Mutations in a minibinder against a Bacillota methyltransferase

The binder covered a surface of strands, loops and a short helical stretch on methylphosphotriester-DNA--protein-cysteine S-methyltransferase from Bacillota, where hydrophobic side chains lay among charged ones. All structures and changes in binding described here were computed, and none was measured.

Target sequence: MQTFRRIEVTKERQEDMTEKICSFWNYEKKDRPFNVLLAGVSYCDGTYRIERKPENLYSFEYIYSGKGMLVIDGQRLEPRAGDVYFLKRGIPHCYWSDEEEPWTKIWICFNGLMAEAMFSAYLDRTVYLMHNCDISGQMEALLQRLEQFDGDYDKMADETAVAVLEILQKLHNQGSSHTRTLPEQIKEWIDLHVEENVKLEQLCESLHYSRNHLINQFRNRYQITPYQYLREQKIEAAKRYLLYSGMSIQEIAERLSYTDENYFHSCFKEATGLTPGNFRKFGSVYPTEYGQKQ

Starting sequence of the 76-residue binder: MSREEIFREAVRIVEEILEALGVSEEIREEYRRALEKIEDLDEALEELRFIVQLVYRSHGATEEDLRPAIELLKQA

Backbone model:
Amino acid sequence: MQTFRRIEVTKERQEDMTEKICSFWNYEKKDRPFNVLLAGVSYCDGTYRIERKPENLYSFEYIYSGKGMLVIDGQRLEPRAGDVYFLKRGIPHCYWSDEEEPWTKIWICFNGLMAEAMFSAYLDRTVYLMHNCDISGQMEALLQRLEQFDGDYDKMADETAVAVLEILQKLHNQGSSHTRTLPEQIKEWIDLHVEENVKLEQLCESLHYSRNHLINQFRNRYQITPYQYLREQKIEAAKRYLLYSGMSIQEIAERLSYTDENYFHSCFKEATGLTPGNFRKFGSVYPTEYGQKQ
Amino acid sequence: MSREEIFREAVRIVEEILEALGVSEEIREEYRRALEKIEDLDEALEELRFIVQLVYRSHGATEEDLRPAIELLKQA
């Protein structure tokens, strides 16, 4: 049974979001090794945002066009056209489209012990995004077969499991060259550890790279050193604590792992032109210079 | 439960979920109107099953949130 439709927002709203969905939730069986539950195409708009608590489904989501953000398992990722991202059982997530270039994506949701085994065998447990992994043809063929569902759920679910395995095998064979790049890994590690007293050497040891190699890769990609990036992220976090929390200046310095409050004051003033106290009092006195084009 | 009672209870569950997720009154009213236009109970049940999918994909409900509505709709 074909069950896809779009929901059209009233004419007073400027944007429409369309979901085309094949649904099989009515057919789910708890003891099946693999259940396909949903598959479809999302034509997102600039307001598309999902925040979801832990749940029991796995998902592939291939991006045809657009860009956006995915926050999952302590990682901040940027899925864009040609990428595949994964949602995994038990892992909460938040994702949203770019306001001006929202996603169009094809996806499938499934569960079962076989799904868990396939993900464990063919996808590194830390991978949620693969770049430039064109599985659109495989996803489209699968969706077309699902749309032709004739009532034999057990046969269709088994055939879907085979298709999912073939897709995972293809992605596995493409290897780590399609995962996060080294500069992106460094950036994500810094974002995760902003509030800690961490050294880049800890990351070097975990990734088995020299410090100079990491610095050069990051600088080539982002035009600043990873040390400068960390400093900037601490200042941005400090701004948010100053404006939106009741924390004292000393508490903020301690939260962000500055050695003492005086050092924090000096770093903050150097970065923003204001002491922390004056920034809290006046807020964002110096907005982004020319919030319009320059 | 009768099929009509199942329909009404599943609608109530879905509306509670949409409200808890902070879905706007305008969008919730669109769902209500879509269901109210349908006179045939079989067609109304199919529309509600689709709306359940939209609550998952477009509004961020979890499978656990939706399970009570899904289980009721299996009985109809």

Each trial was compared with the parent, the best design up to that point.

The first trial put aspartate in place of binder Gly60, a loop residue that grazed target Ile50, Glu51 and Arg52. The variant scored far below the parent and was discarded. No reliable pose emerged, possibly because the loop needed glycine's small size or backbone flexibility.

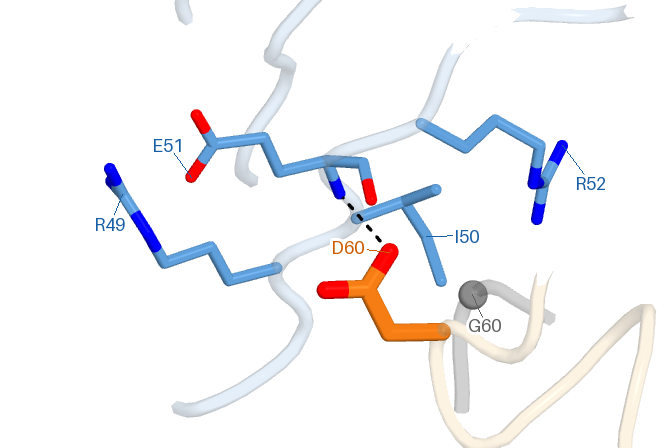
Aspartate in place of binder Gly60 near target Ile50, Glu51 and Arg52, with the old side chain gray, the new one orange and target residues blue. In every panel, a dashed line is a polar contact in that particular model; the discussion ignores those that don't recur across predictions.

Trial 2 combined glutamine in place of Ser58 with aspartate in place of Glu63. In helix 3, Ser58 had hydrogen-bonded to target Glu19; in helix 4, Glu63 had contacted target Trp25 and Glu55, close to the like charge of Glu28. The pair was expected to enhance affinity and was carried forward. Gln58 reached target Met17, while Asp63 lay against Glu55 and Leu57 and bonded to the Asn56 backbone. Binder Arg57 also gained a salt bridge to target Glu19. The shorter acid may have fitted this loop better, though neither mutation was isolated.

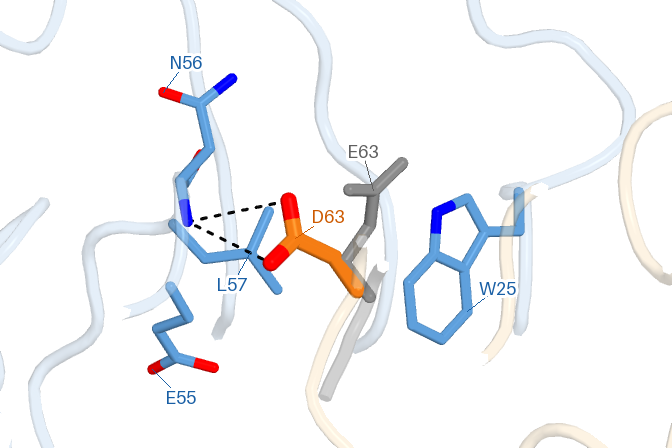
Aspartate in place of binder Glu63, with target Trp25, Glu55, Asn56 and Leu57.

Trial 3 introduced methionine in place of Leu54 and glutamine in place of Leu66, which had rested on target Ile7 and Trp25, respectively. The combination was predicted to be severely damaging and was dropped. Met54 made no lasting contact and Gln66 only brushed Trp25, suggesting a loss of hydrophobic packing at either or both sites.

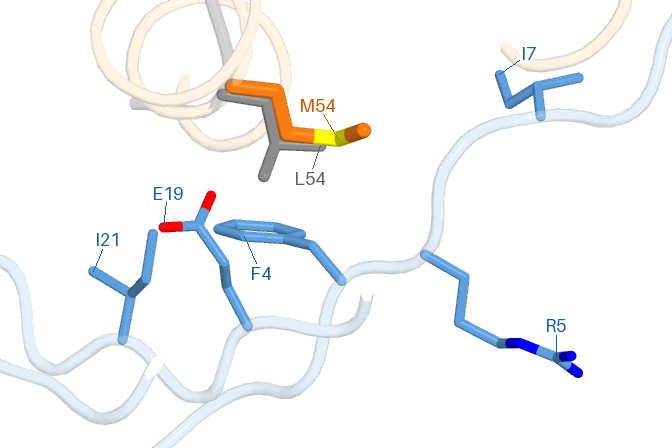
Methionine in place of binder Leu54, with target Ile7, Glu19 and Ile21.

In trial 4, aspartate went in place of Glu26, by then without steady target contact, and methionine in place of Arg57, which had lain on target Trp107 and formed salt bridges with Glu19 and Glu61. The variant was inferior by the score, so the parent stayed. Met57 touched Glu19 and Trp107 but could not pair with the acids, a plausible cause of the decline.

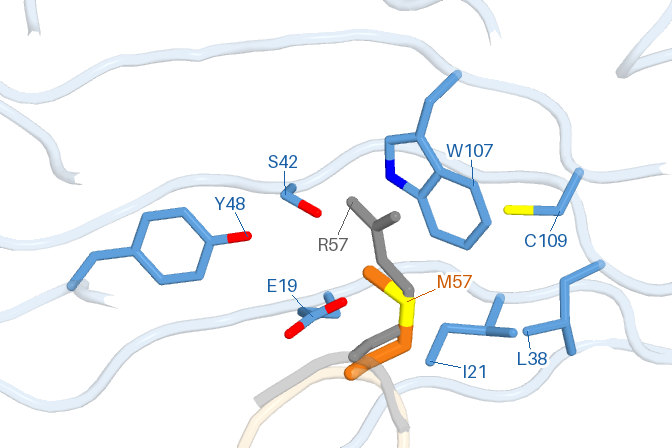
Methionine in place of binder Arg57, with target Glu19, Ile21 and Trp107.

Trial 5 placed aspartate in place of Glu46, glutamate in place of Asp65 and arginine in place of Lys74. The old acids had made little or no contact, whereas Lys74 had touched target Asn26 and bonded to the Glu28 backbone. This design scored above the parent and replaced it. Arg74 hydrogen-bonded to the backbone of target Trp25 and Asn26, and the new acids remained peripheral. Arginine's several donor groups offered a likely explanation, although the mutations were not separated.

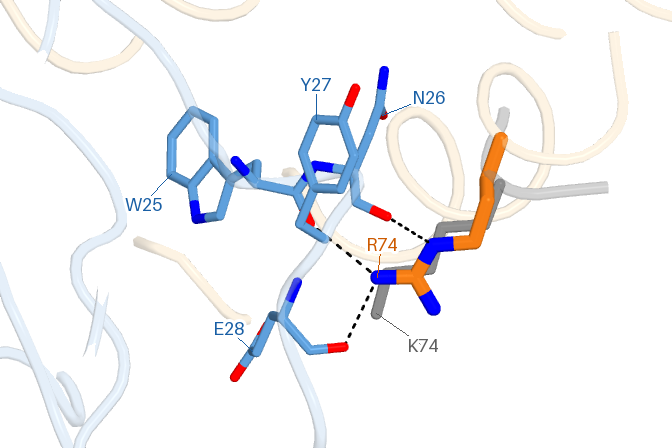
Arginine in place of binder Lys74, with target Trp25, Asn26 and Glu28.

Trial 6 tested leucine in place of Gln58, which lay against target Met17 and Glu19. The mutation was predicted to be tolerated, without advantage, and was not kept. Leucine touched the same residues, suggesting that the amide was dispensable.

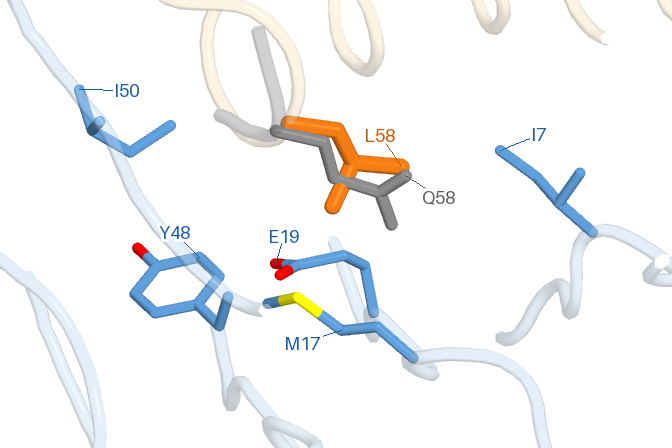
Leucine in place of binder Gln58, with target Met17 and Glu19.

Trial 7 put tryptophan in place of Leu66, a packing partner of target Trp25. This was expected to reduce affinity sharply and was set aside. The complex could not be modelled with confidence; the larger ring probably did not fit the space that leucine filled.

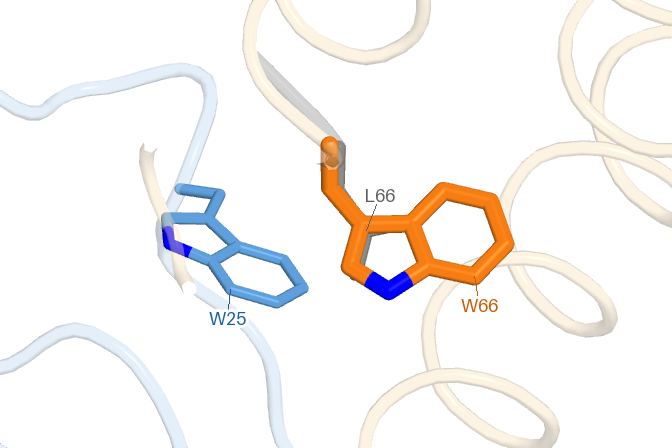
Tryptophan in place of binder Leu66, overlaid beside target Trp25.

Trial 8 joined histidine in place of Arg49, glutamate in place of Ala61 and serine in place of Arg74. Arg49 had grazed target Asn26, the Ala61 backbone had bonded to target Arg52, and Arg74 had bonded to the target backbone at Trp25 and Asn26. Scoring far below the parent, the variant was discarded. It had no dependable pose, so the cause was unresolved, though serine was presumably too short to make arginine's bonds.

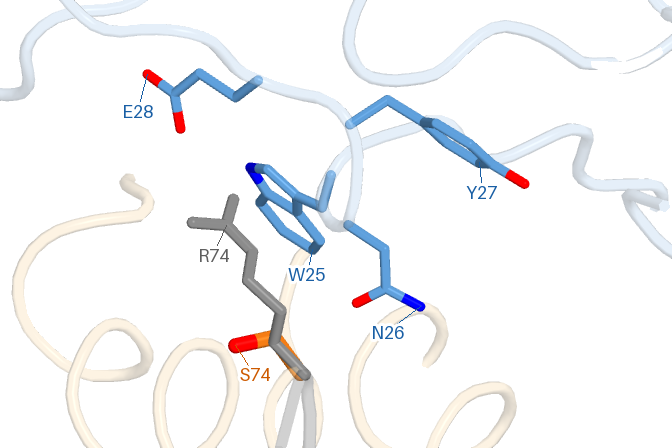
Serine in place of binder Arg74, overlaid beside target Trp25, Asn26 and Glu28.

Trial 9 used glutamine in place of Tyr56, glutamine in place of Thr62 and asparagine in place of Asp63. Tyr56 had nestled among target Trp25, Leu38, Arg52, Glu55 and Leu57, hydrogen-bonding to Glu55 and, through its backbone, to Arg52. Thr62 and Asp63 had lined the target loop around Glu55. The result was greatly inferior by the score and was not retained. The binder adopted a different pose in which none of the new residues held a contact, perhaps because it had lost its aromatic anchor.

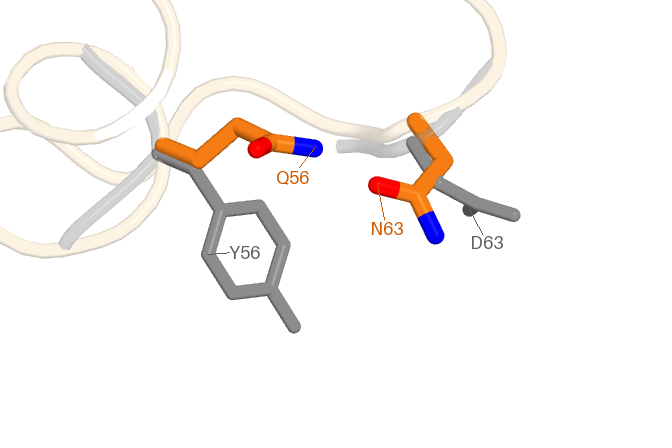
Glutamine in place of binder Tyr56 and asparagine in place of Asp63, with the designs overlaid.

Trial 10 put histidine alone in place of Tyr56, with its five target neighbors. The prediction was again one of severe damage, and the parent stood. The pose shifted and His56 made no stable contact. A smaller, more polar ring apparently could not supply tyrosine's packing and hydroxyl reach.

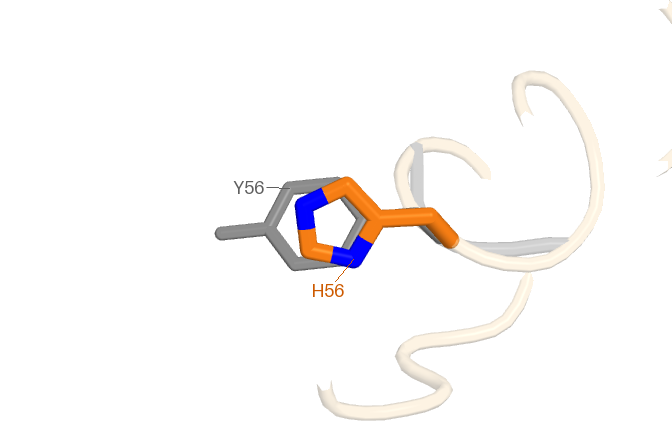
Histidine in place of binder Tyr56, with the designs overlaid.

Trial 11 introduced alanine in place of Gln53, which had touched target Ile21, Ser23, Trp25 and Leu38 and hydrogen-bonded to Ser23. The mutation was predicted to be advantageous and entered the parent. Ala53 touched only Ile21, but binder Leu54 now reached Ile21 too, Arg49 met target Asn26, and Arg74 gained a salt bridge to target Glu28. Removing a bulky polar group from largely hydrophobic surroundings may have let the helices settle more snugly.

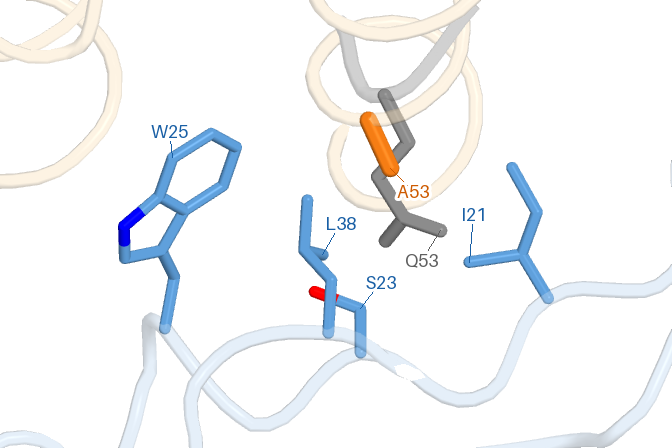
Alanine in place of binder Gln53, with target Ile21, Ser23, Trp25 and Leu38.

Trial 12 paired glutamine in place of Tyr31, a helix 2 residue then lacking steady target contact, with tryptophan in place of Gly60, beside target Ile50 to Arg52. A large reduction in affinity was expected, and both were dropped. As with aspartate at position 60, no credible pose was found, consistent with a need for glycine, although Gln31 may have contributed.

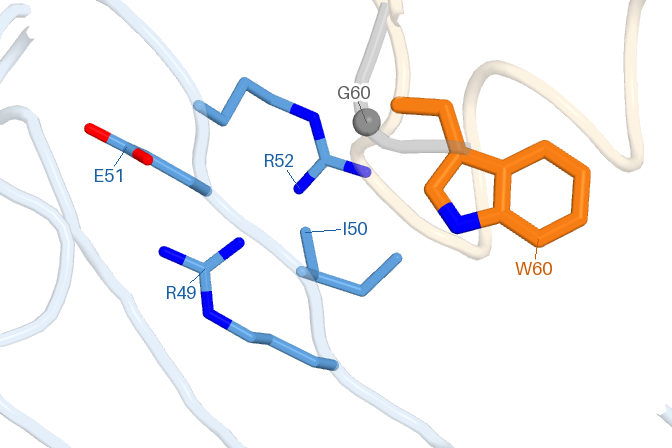
Tryptophan in place of binder Gly60, overlaid beside target Ile50, Glu51 and Arg52.

Trial 13 put aspartate in place of Glu64, which had no regular target partner, and phenylalanine in place of Arg67, which had formed a salt bridge with target Glu28. The variant scored level with the parent and was not adopted. Phe67 made no lasting contact, while Asp64 hydrogen-bonded to target Asn56, so gain and loss may have balanced.

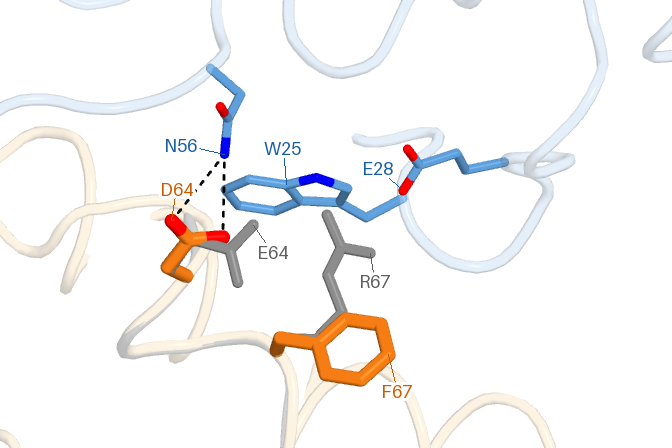
Phenylalanine in place of binder Arg67 and aspartate in place of Glu64, with target Trp25, Glu28 and Asn56.

Trial 14 brought together lysine in place of Arg49, glutamine in place of Tyr56 and glutamine in place of Glu64. Arg49 had touched target Asn26, Tyr56 had occupied its site between target Trp25 and Glu55, and Glu64 had lacked a partner. The set was predicted to be highly damaging and was discarded. No trustworthy pose resulted, and the earlier trials pointed to the missing tyrosine as the likeliest cause.

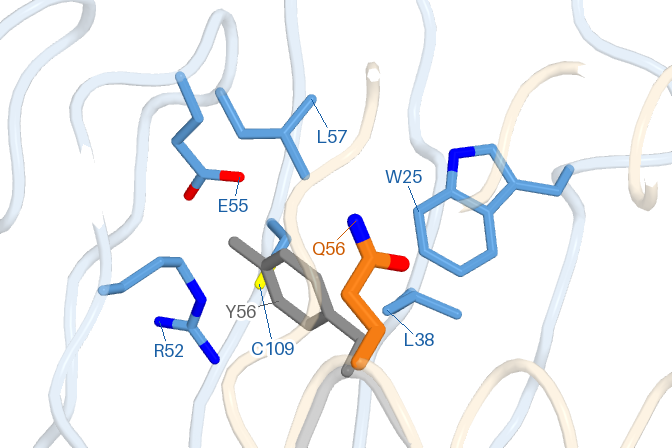
Glutamine in place of binder Tyr56, overlaid among target Trp25, Leu38, Arg52, Glu55 and Leu57.

Trial 15 combined tyrosine in place of Glu26, which had no steady target contact, with lysine in place of Arg49, next to target Asn26. The two designs were equivalent by the score, and the parent was kept. Tyr26 found no stable partner and Lys49 preserved the Asn26 contact, suggesting that lysine had not driven the preceding result.

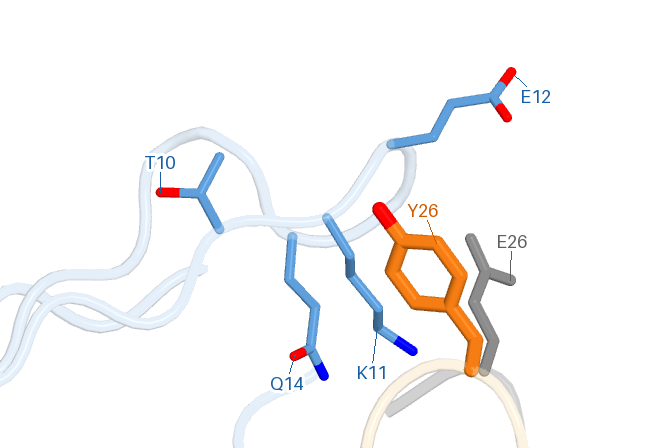
Tyrosine in place of binder Glu26, with target Thr10, Lys11, Glu12 and Gln14.

The best design was that of trial 11, carrying Asp46, Ala53, Gln58, Asp63, Glu65 and Arg74. It scored far above the starting design, and its interface was predicted with confidence.

Final sequence: MSREEIFREAVRIVEEILEALGVSEEIREEYRRALEKIEDLDEALDELRFIVALVYRQHGATDEELRPAIELLRQA

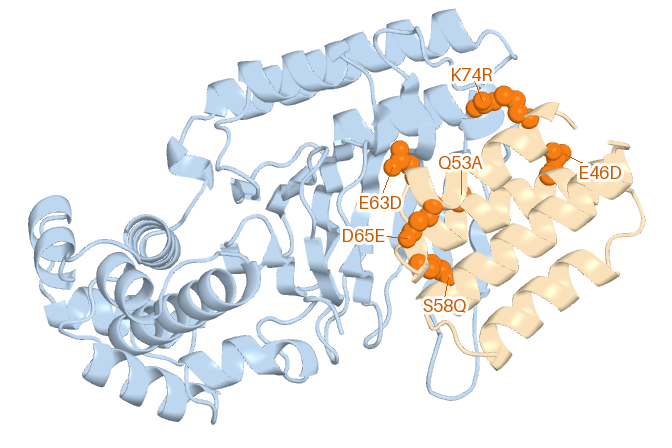
The final complex, with the target pale blue, the binder pale orange and side chains that differ from the start as orange spheres.

Overall, the predictions favored an interface carried by binder helices 3 and 4 and the loop between them. They favored tyrosine at position 56, glycine at 60, small alanine over glutamine at 53, and leucine at 66 against target Trp25. Phe50 and Leu54 supplied hydrophobic cover for target Ile7 and Ile21, although Phe50 was never varied. Evidence from combined mutations supported leucine at 54, arginine at 57 and 74 near target Glu61 and Glu28, respectively, and aspartate at 63. Position 58 accepted glutamine or leucine, and positions 26, 49, 64 and 67 appeared permissive. The changes to avoid were smaller polar residues at 56, added side chains at 60, excess bulk at 66 and, probably, loss of the positive charge at 57.